The target is a DUF6630 domain-containing protein from Ruminococcus.

Target sequence: MGIFSKLFGTKDSTPAMKDYSFITDIAALITDNDSEVVSKLRECANDPWAYAEKNASRYLQRGVVVSDREANDIDDICWIGMIDELEENGYLFPCDYSEEVENIIWGLSQLKNYSLIESYTDDFEADDDDDAEECVHKLNSTLKDACICMIDIDSDSYELIIASLDVYKKISAIAKNNGYSIITL

Starting minibinder sequence: VTRRLLERFGIYLDQIAASPEHRANRMESYFAFQAARLRKRLEKAGGDGEEARRLRRFAAELEDRIEAARASGDRLGAFERVYAFVEDFL

Structure prediction before any mutation:
């Protein structure tokens, strides 16, 4: 344990920043290149801490104190940023695991991608005893060429999006390759 | 819609509402959605019983109140009264 460890090598040994452009790629697929979403997420991917500081109140609502950088994982800053931009722009509906099916369907109906599933929701009925996961699973089983999927944030809420099956396969693979998860329920 | 559904929606509103205008827009969207689904269910189920007539009167009144709230100079206040109306029916 040398007294010189602080003086040597800790400064100029700089690996390149991790490439966070995958959040932009995922969001571009979900939103069909919505310029508001994509431009904001390019900013996030290029300078995650500047983006987080600019949006600090939104991160604080999730219990993330942006100014305490050592308490935070930059990877998660980027992932949360993607979720927040999708929600702000009408592509994502957050859902408590105990939410009722009619409110889940209403939340999905507010999403810009709702047209992919709209015709299947009119007659859908879930068991009153079903939780959100069971409700979404049953609704998903009725869909053709589309799905309701969740962006995993390891919480008691589901972050729900609507995507075509082709888009889902692509975004699920991108997320997995970067240590995250987008799955159907 | 049930009382539990309405209570869950109230919680959702408190979590996302940042302005009176945003809150009013979400309430309008929610009650229009619920009214449309109720109308479809009543048309599909049919029936001439007292409960069916009671639900049809409620659906019609809800639709009238939504339309009045859309035109109100105080949209948030009007939609909060729509919420109370639905809550009282339930």
């Amino acid at each position: 344990m040398g007294i010189f460890s602080k003086l040597f090598g800790t400064k100029d040994s700089t690996p390149a920043m991790k490439d966070y452009s995958f959040i932009t790629d995922i969001a571009a697929l979900i939103t069909d290149n919505d310029s508001e979403v994509v431009s904001k997420l390019r900013e996030c991917a290029n300078d995650p801490w500047a983006y987080a500081e600019k949006n600090a109140s939104r991160y604080l609502q999730r219990g993330v104190v942006v100014s305490d950088r050592e308490a935070n994982d930059i990877d998660d800053i980027c992932w949360i940023g993607m979720i927040d931009e999708l929600e702000e722009n009408g592509y994502l509906f957050p859902c408590d695991y105990s939410e009722e099916v009619e409110n889940i369907i209403w939340g999905l109906s507010q999403l810009k991608n709702y047209s992919l599933i709209e015709s299947y929701t009119d007659d859908f009925e879930a068991d009153d005893d079903d939780d959100a996961e069971e409700c979404v699973h049953k609704l998903n089983s009725t869909l053709k060429d589309a799905c309701i999927c969740m962006i995993d944030i390891d919480s008691d809420s589901y972050e729900l999006i609507i995507a075509s099956l082709d888009v889902y396969k692509k975004i699920s693979a991108i997320a997995k390759n970067n240590g995250y998860s987008i799955i159907t329920l | 819609v049930t009382r539990r559904l309405l209570e869950r929606f109230g919680i959702y509103l408190d979590q996302i509402a940042a302005s009176p205008e945003h809150r009013a827009n979400r309430m309008e969207s929610y009650f229009a959605f619920q009214a449309a689904r109720l109308r479809k269910r009543l048309e599909k189920a049919g029936g001439d019983g007292e409960e069916a007539r009671r639900l049809r009167r409620f659906a019609a009144e809800l639709e009238d109140r939504i339309e009045a709230a859309r035109a109100s100079g105080d949209r948030l206040g009007a939609f909060e009264r729509v919420y109370a109306f639905v809550e009282d029916f339930l």

All structures and binding effects described here come from computation, not from measurement.

In the binder's first helix, Leu5 rests against target Glu100, Glu102 and Asn103, with a backbone hydrogen bond to Asn103. In its second helix, Lys44 pairs with target Asp123. What do p.Leu5Phe and p.Lys44Gly do together?

Prediction: The pair is expected to hurt, so the starting design remains the current lead. The mutant has no reliable placement on the target. The ring may be too bulky, and glycine gives up a charge and may loosen the helix, but their effects cannot be separated.

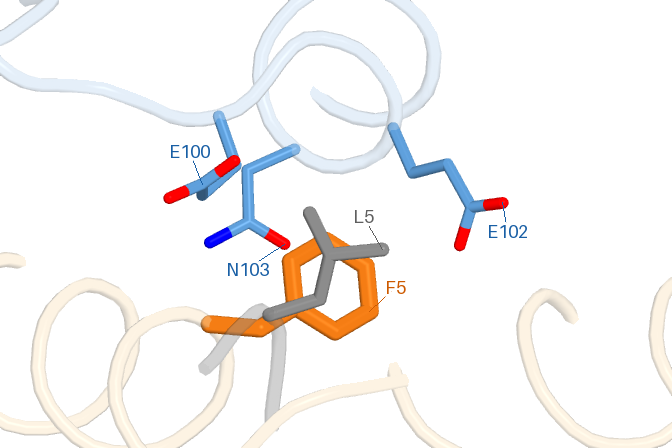
Binder p.Leu5Phe, with the old side chain gray, the new one orange, and target Glu100, Glu102 and Asn103 blue. These views use one predicted model apiece and draw its polar contacts as dashes; the text follows the consensus of the predictions, so the two can differ.

Binder Arg4, in the first helix, lies against target Glu100 and forms a salt bridge with it. How does p.Arg4Tyr fare?

Prediction: This substitution is expected to hurt. The bound arrangement becomes uncertain, probably because neutral tyrosine cannot replace the attraction between arginine and glutamate.

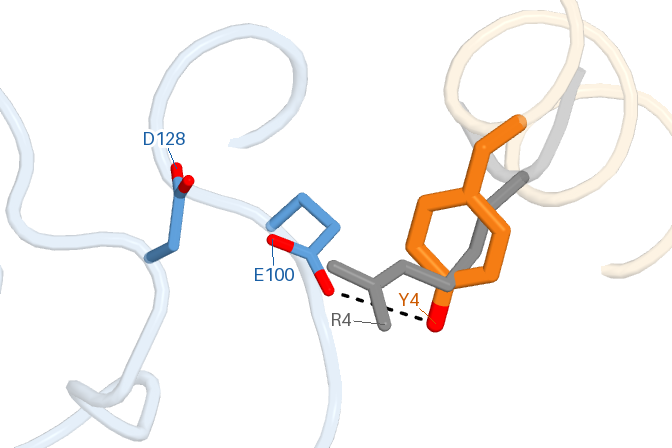
Binder p.Arg4Tyr near target Glu100 and Asp128.

What if p.Arg4Tyr comes with p.Tyr12Phe, which alters a first-helix ring touching target Phe93 and Trp106?

Prediction: Together they are expected to hurt, and no dependable complex emerges. Since p.Arg4Tyr is unfavorable alone, this says little about the hydroxyl of binder Tyr12.

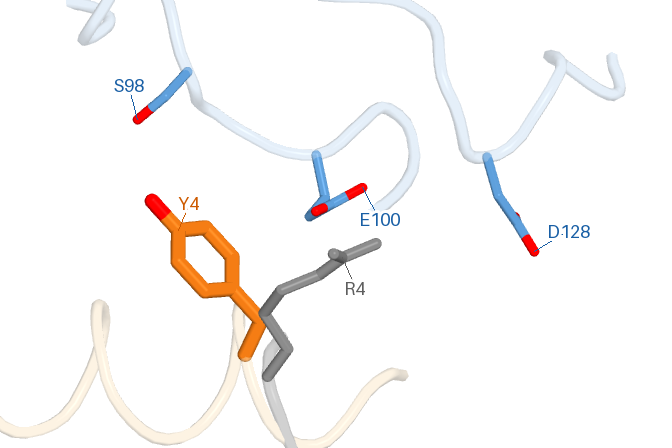
Binder p.Arg4Tyr, overlaid on the earlier pose, with target Ser98, Glu100 and Asp128.

Binder Phe9 in the first helix and Tyr30 in the second both contact target Trp106, and Tyr30 also touches and hydrogen-bonds to target Asn103. What follows from p.Phe9His with p.Tyr30Phe?

Prediction: Little change is expected, and neither substitution is kept. The binder shifts: His9 finds no lasting partner, while Phe30 meets target Glu102, Asn103 and Trp106. Binder Ser29 settles against target Trp106, and binder Gln34 touches target Glu102 and hydrogen-bonds to its backbone. These gains may offset binder Arg4 and Leu5 letting go of target Glu100.

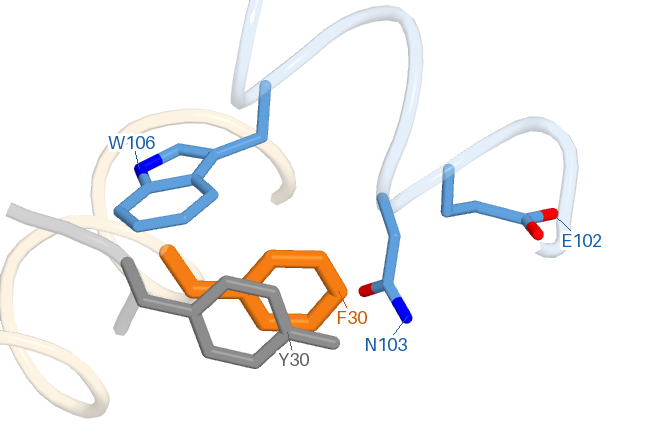
Binder p.Tyr30Phe with target Glu102, Asn103 and Trp106.

In the current lead, second-helix Gln34 only grazes target Glu102 and Asn103. What is the effect of p.Gln34Lys?

Prediction: Lysine here is expected to hurt, leaving the binder's position unresolved. A positive charge near glutamate might seem suitable, and the contacts do not explain the result.

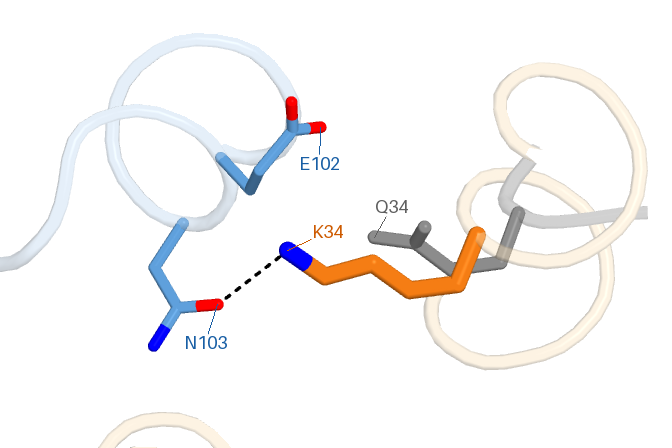
Binder p.Gln34Lys beside target Glu102 and Asn103.

Binder Arg4 pairs with target Glu100, while Ser29, in the binder's second helix, hydrogen-bonds to target Trp106 and Gln110. How does a mutant with p.Arg4His and p.Ser29Val compare?

Prediction: The combination is expected to hurt, and its contacts cannot be assigned reliably. Histidine is shorter than arginine and mostly neutral, and valine lacks a hydroxyl, so either could be responsible.

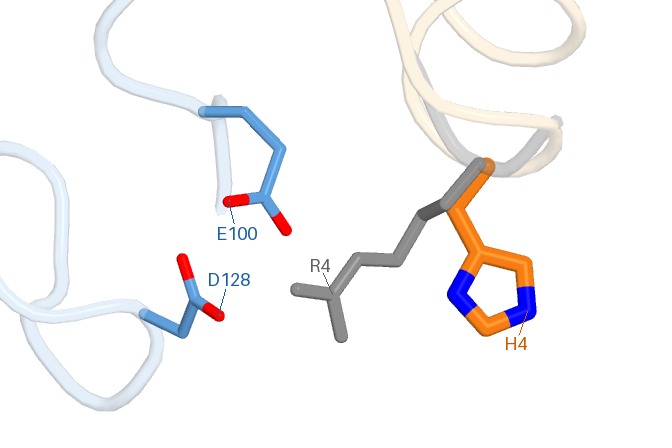
Binder p.Arg4His, overlaid on the earlier pose, with target Glu100 and Asp128.

Binder Tyr30 sits against target Asn103 and Trp106, hydrogen-bonding to the former. What happens with p.Tyr30Arg?

Prediction: It is expected to hurt, with no clear binding mode. Because phenylalanine is tolerated here alongside p.Phe9His, the aromatic ring may matter more than the hydrogen bond.

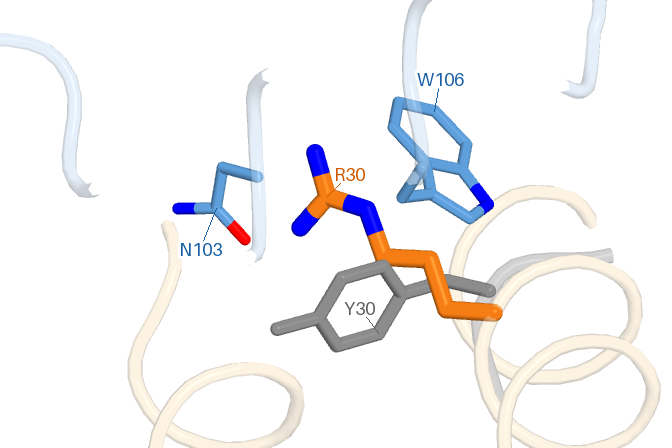
Binder p.Tyr30Arg with target Asn103 and Trp106.

The ring of binder Tyr12 contacts target Phe93 and Trp106. What does p.Tyr12Ala do?

Prediction: Alanine is expected to hurt. The mutant cannot be placed with confidence, plausibly because a methyl group cannot span these aromatic side chains.

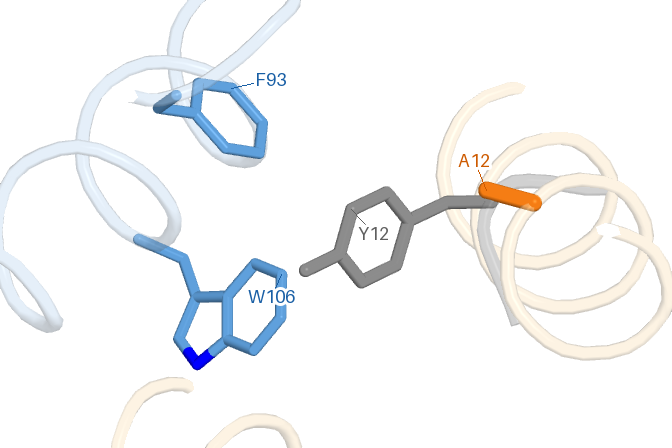
Binder p.Tyr12Ala, overlaid on the earlier pose, with target Phe93 and Trp106.

From the second helix, binder Arg37 hydrogen-bonds to the backbone of target Thr121. How does p.Arg37Ser fare?

Prediction: This substitution is expected to help greatly, and the mutant becomes the current lead. Ser37 merely brushes target Glu102, but binder Tyr12, Ile16 and Ala17 gain contacts with target Pro94, Glu87 and Arg58, respectively. Binder Lys40 loses its salt bridge to target Asp122. Removing the long arginine may let the first helix seat more fully.

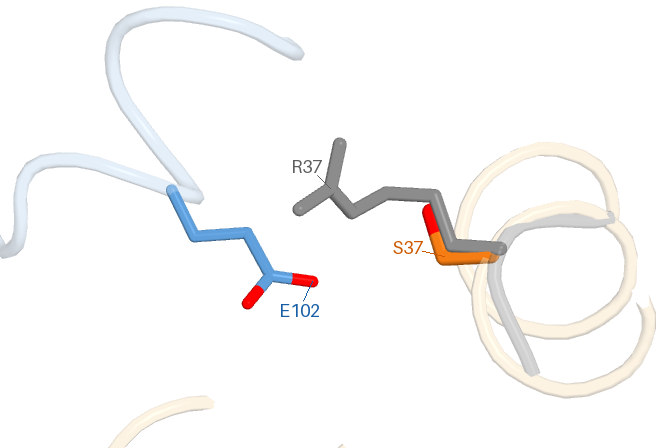
Binder p.Arg37Ser near target Glu102, with the old binder overlaid on the new pose.

With p.Arg37Ser in place, binder Ser29 hydrogen-bonds to target Trp106. What comes of p.Ser29Tyr?

Prediction: It is expected to hurt badly, and no reliable complex results. Tyrosine has a hydroxyl too, but carries it on a large ring that probably does not fit where serine does.

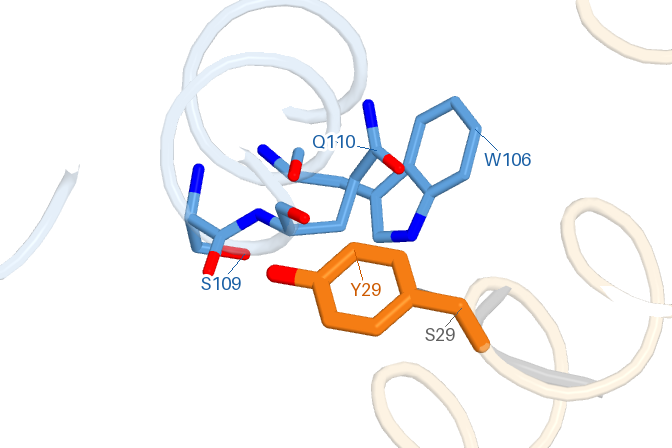
Binder p.Ser29Tyr, overlaid on the earlier pose, with target Trp106, Ser109 and Gln110.

Binder Ile16, late in the first helix, leans on target Glu87. What about p.Ile16Leu?

Prediction: The swap is expected to hurt greatly, leaving the docking uncertain. The two side chains are isomers, so branching may matter, though the contacts do not explain so large an effect.

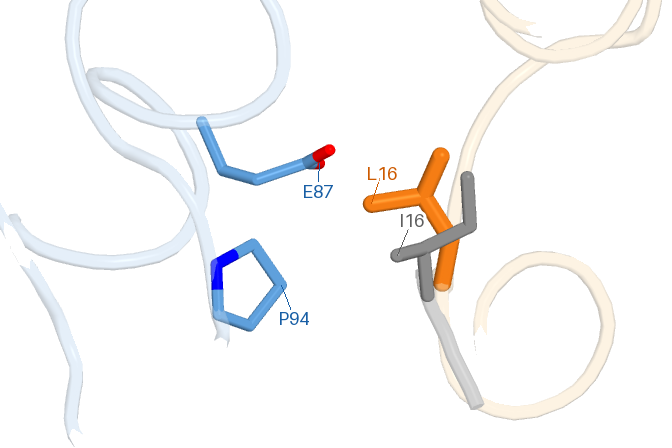
Binder p.Ile16Leu, overlaid on the earlier pose, with target Glu87 and Pro94.

Binder Asp14, also in the first helix, makes only glancing contact with target Gln61. How does p.Asp14Leu compare with the current lead?

Prediction: Leucine is expected to hurt severely. It finds no consistent partner on the target, and the contacts offer no clear cause. An exposed hydrophobic group or a lost interaction within the binder might contribute.

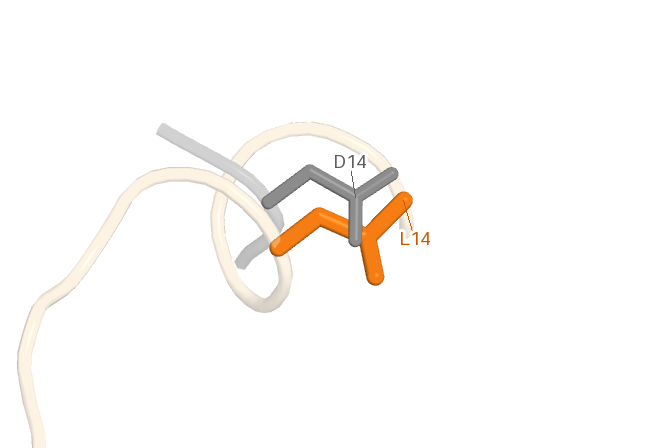
Binder p.Asp14Leu, with no target residue near enough to draw.

First-helix binder Arg8 lies against target Asp96 and forms salt bridges with it and target Glu99. What is the effect of p.Arg8Leu?

Prediction: This is expected to hurt a great deal. The mutant lacks a well-defined bound position, likely because leucine offers this acidic patch neither charge nor side-chain hydrogen bonds.

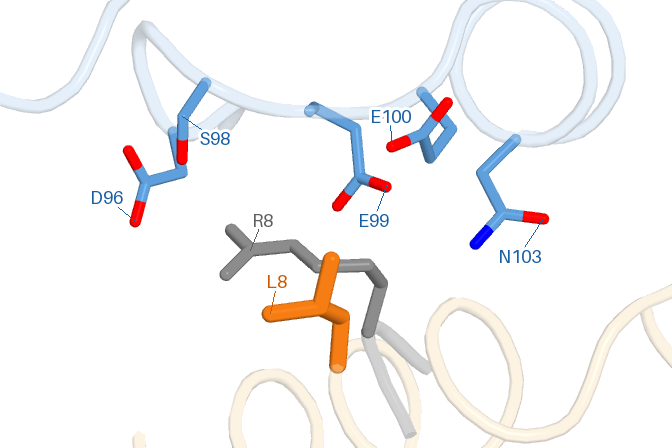
Binder p.Arg8Leu, overlaid on the earlier pose, with target Asp96, Ser98, Glu99, Glu100 and Asn103.

In the current lead, Leu5 touches target Glu100 and Glu102 and has a backbone hydrogen bond to target Asn103. What does p.Leu5Ala do?

Prediction: Alanine is expected to help, and it joins p.Arg37Ser in the current lead. The same contacts persist, so they do not explain the gain. A small side chain may sit more easily between the glutamates, which would also fit the poorer showing of the mutant containing p.Leu5Phe.

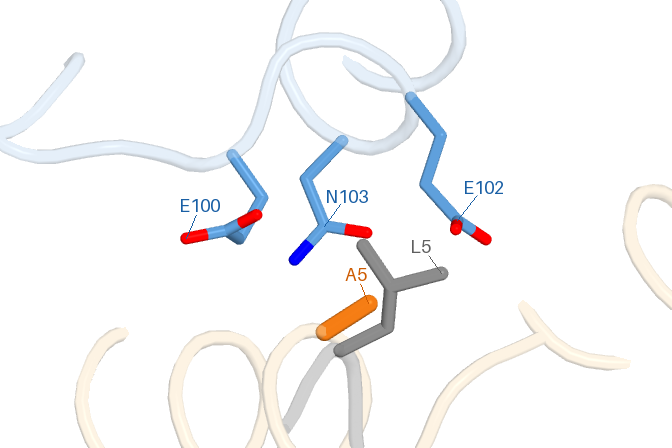
Binder p.Leu5Ala with target Glu100, Glu102 and Asn103.

Ala18, in a binder loop, scarcely reaches target Gln61 and Glu88. Second-helix binder Arg26 contacts target Trp106 and Gln110, hydrogen-bonds to Gln110 and the backbone of target Glu87, and forms a salt bridge with Glu87. What follows from p.Ala18Arg with p.Arg26Leu?

Prediction: The pair is expected to help, and both are carried forward. Arg18 forms salt bridges with target Glu87 and Glu88 and rests against the latter, while Leu26 stays on target Trp106. Binder Ser29, Phe33 and Lys40 regain target Gln110, Ile105 and Asp122, respectively. Binder Ile16 and His22 lose target Glu87, and binder Ala17 loses target Arg58. Arg18 may take over the charge pairing while leucine covers the tryptophan, but neither substitution is tested alone.

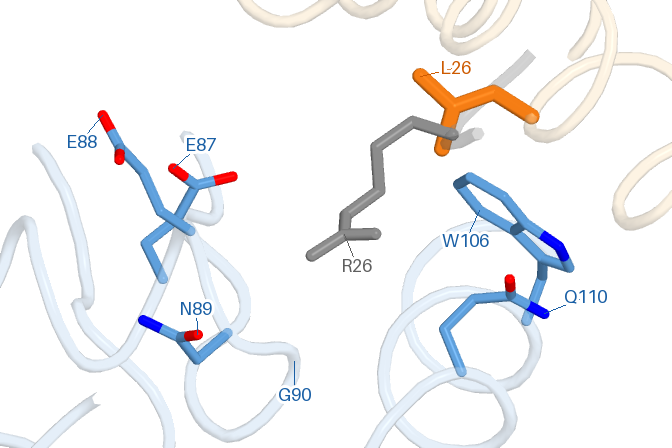
Binder p.Arg26Leu with target residues including Glu87, Glu88, Trp106 and Gln110.

The best design overall carries p.Leu5Ala, p.Ala18Arg, p.Arg26Leu and p.Arg37Ser, and is predicted to bind far better than the start, with a confidently modelled interface.

Final sequence: VTRRALERFGIYLDQIARSPEHRANLMESYFAFQAASLRKRLEKAGGDGEEARRLRRFAAELEDRIEAARASGDRLGAFERVYAFVEDFL

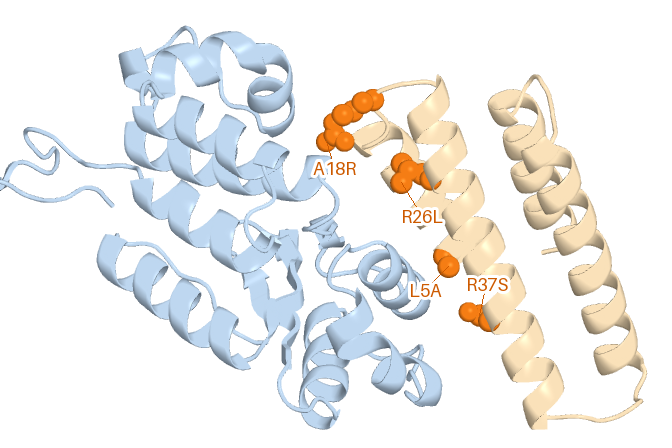
The whole final complex, with the target pale blue, the binder pale orange and side chains that differ from the start as orange spheres.

What does this target want from a binder?

The predictions favor a hydrophobic center around target Trp106, built from binder Phe9, Tyr12, Leu26, Tyr30 and Phe33. The case for aromatic rings is clearest at binder position 12, which also covers target Phe93 and Pro94, and position 30, beside target Asn103. They also favor a small hydrogen-bonding serine at binder position 29 and isoleucine over leucine at 16.

Around that center, they favor positive charges facing the target's acidic residues: binder Arg4 for target Glu100, Arg8 for target Asp96 and Glu99, and Arg18, tested only with Leu26, for target Glu87 and Glu88. Binder Lys40 and Lys44 add modelled salt bridges to target Asp122 and Glu125. Small side chains are preferred at binder positions 5 and 37, with serine at 37 giving the largest predicted gain.

On the binder, the predictions argue against removing the charge at 4 or 8, giving up the rings at 12 or 30, enlarging 29, or placing leucine at 14 or lysine at 34. Even positions that hardly touch the target cannot be assumed free to change.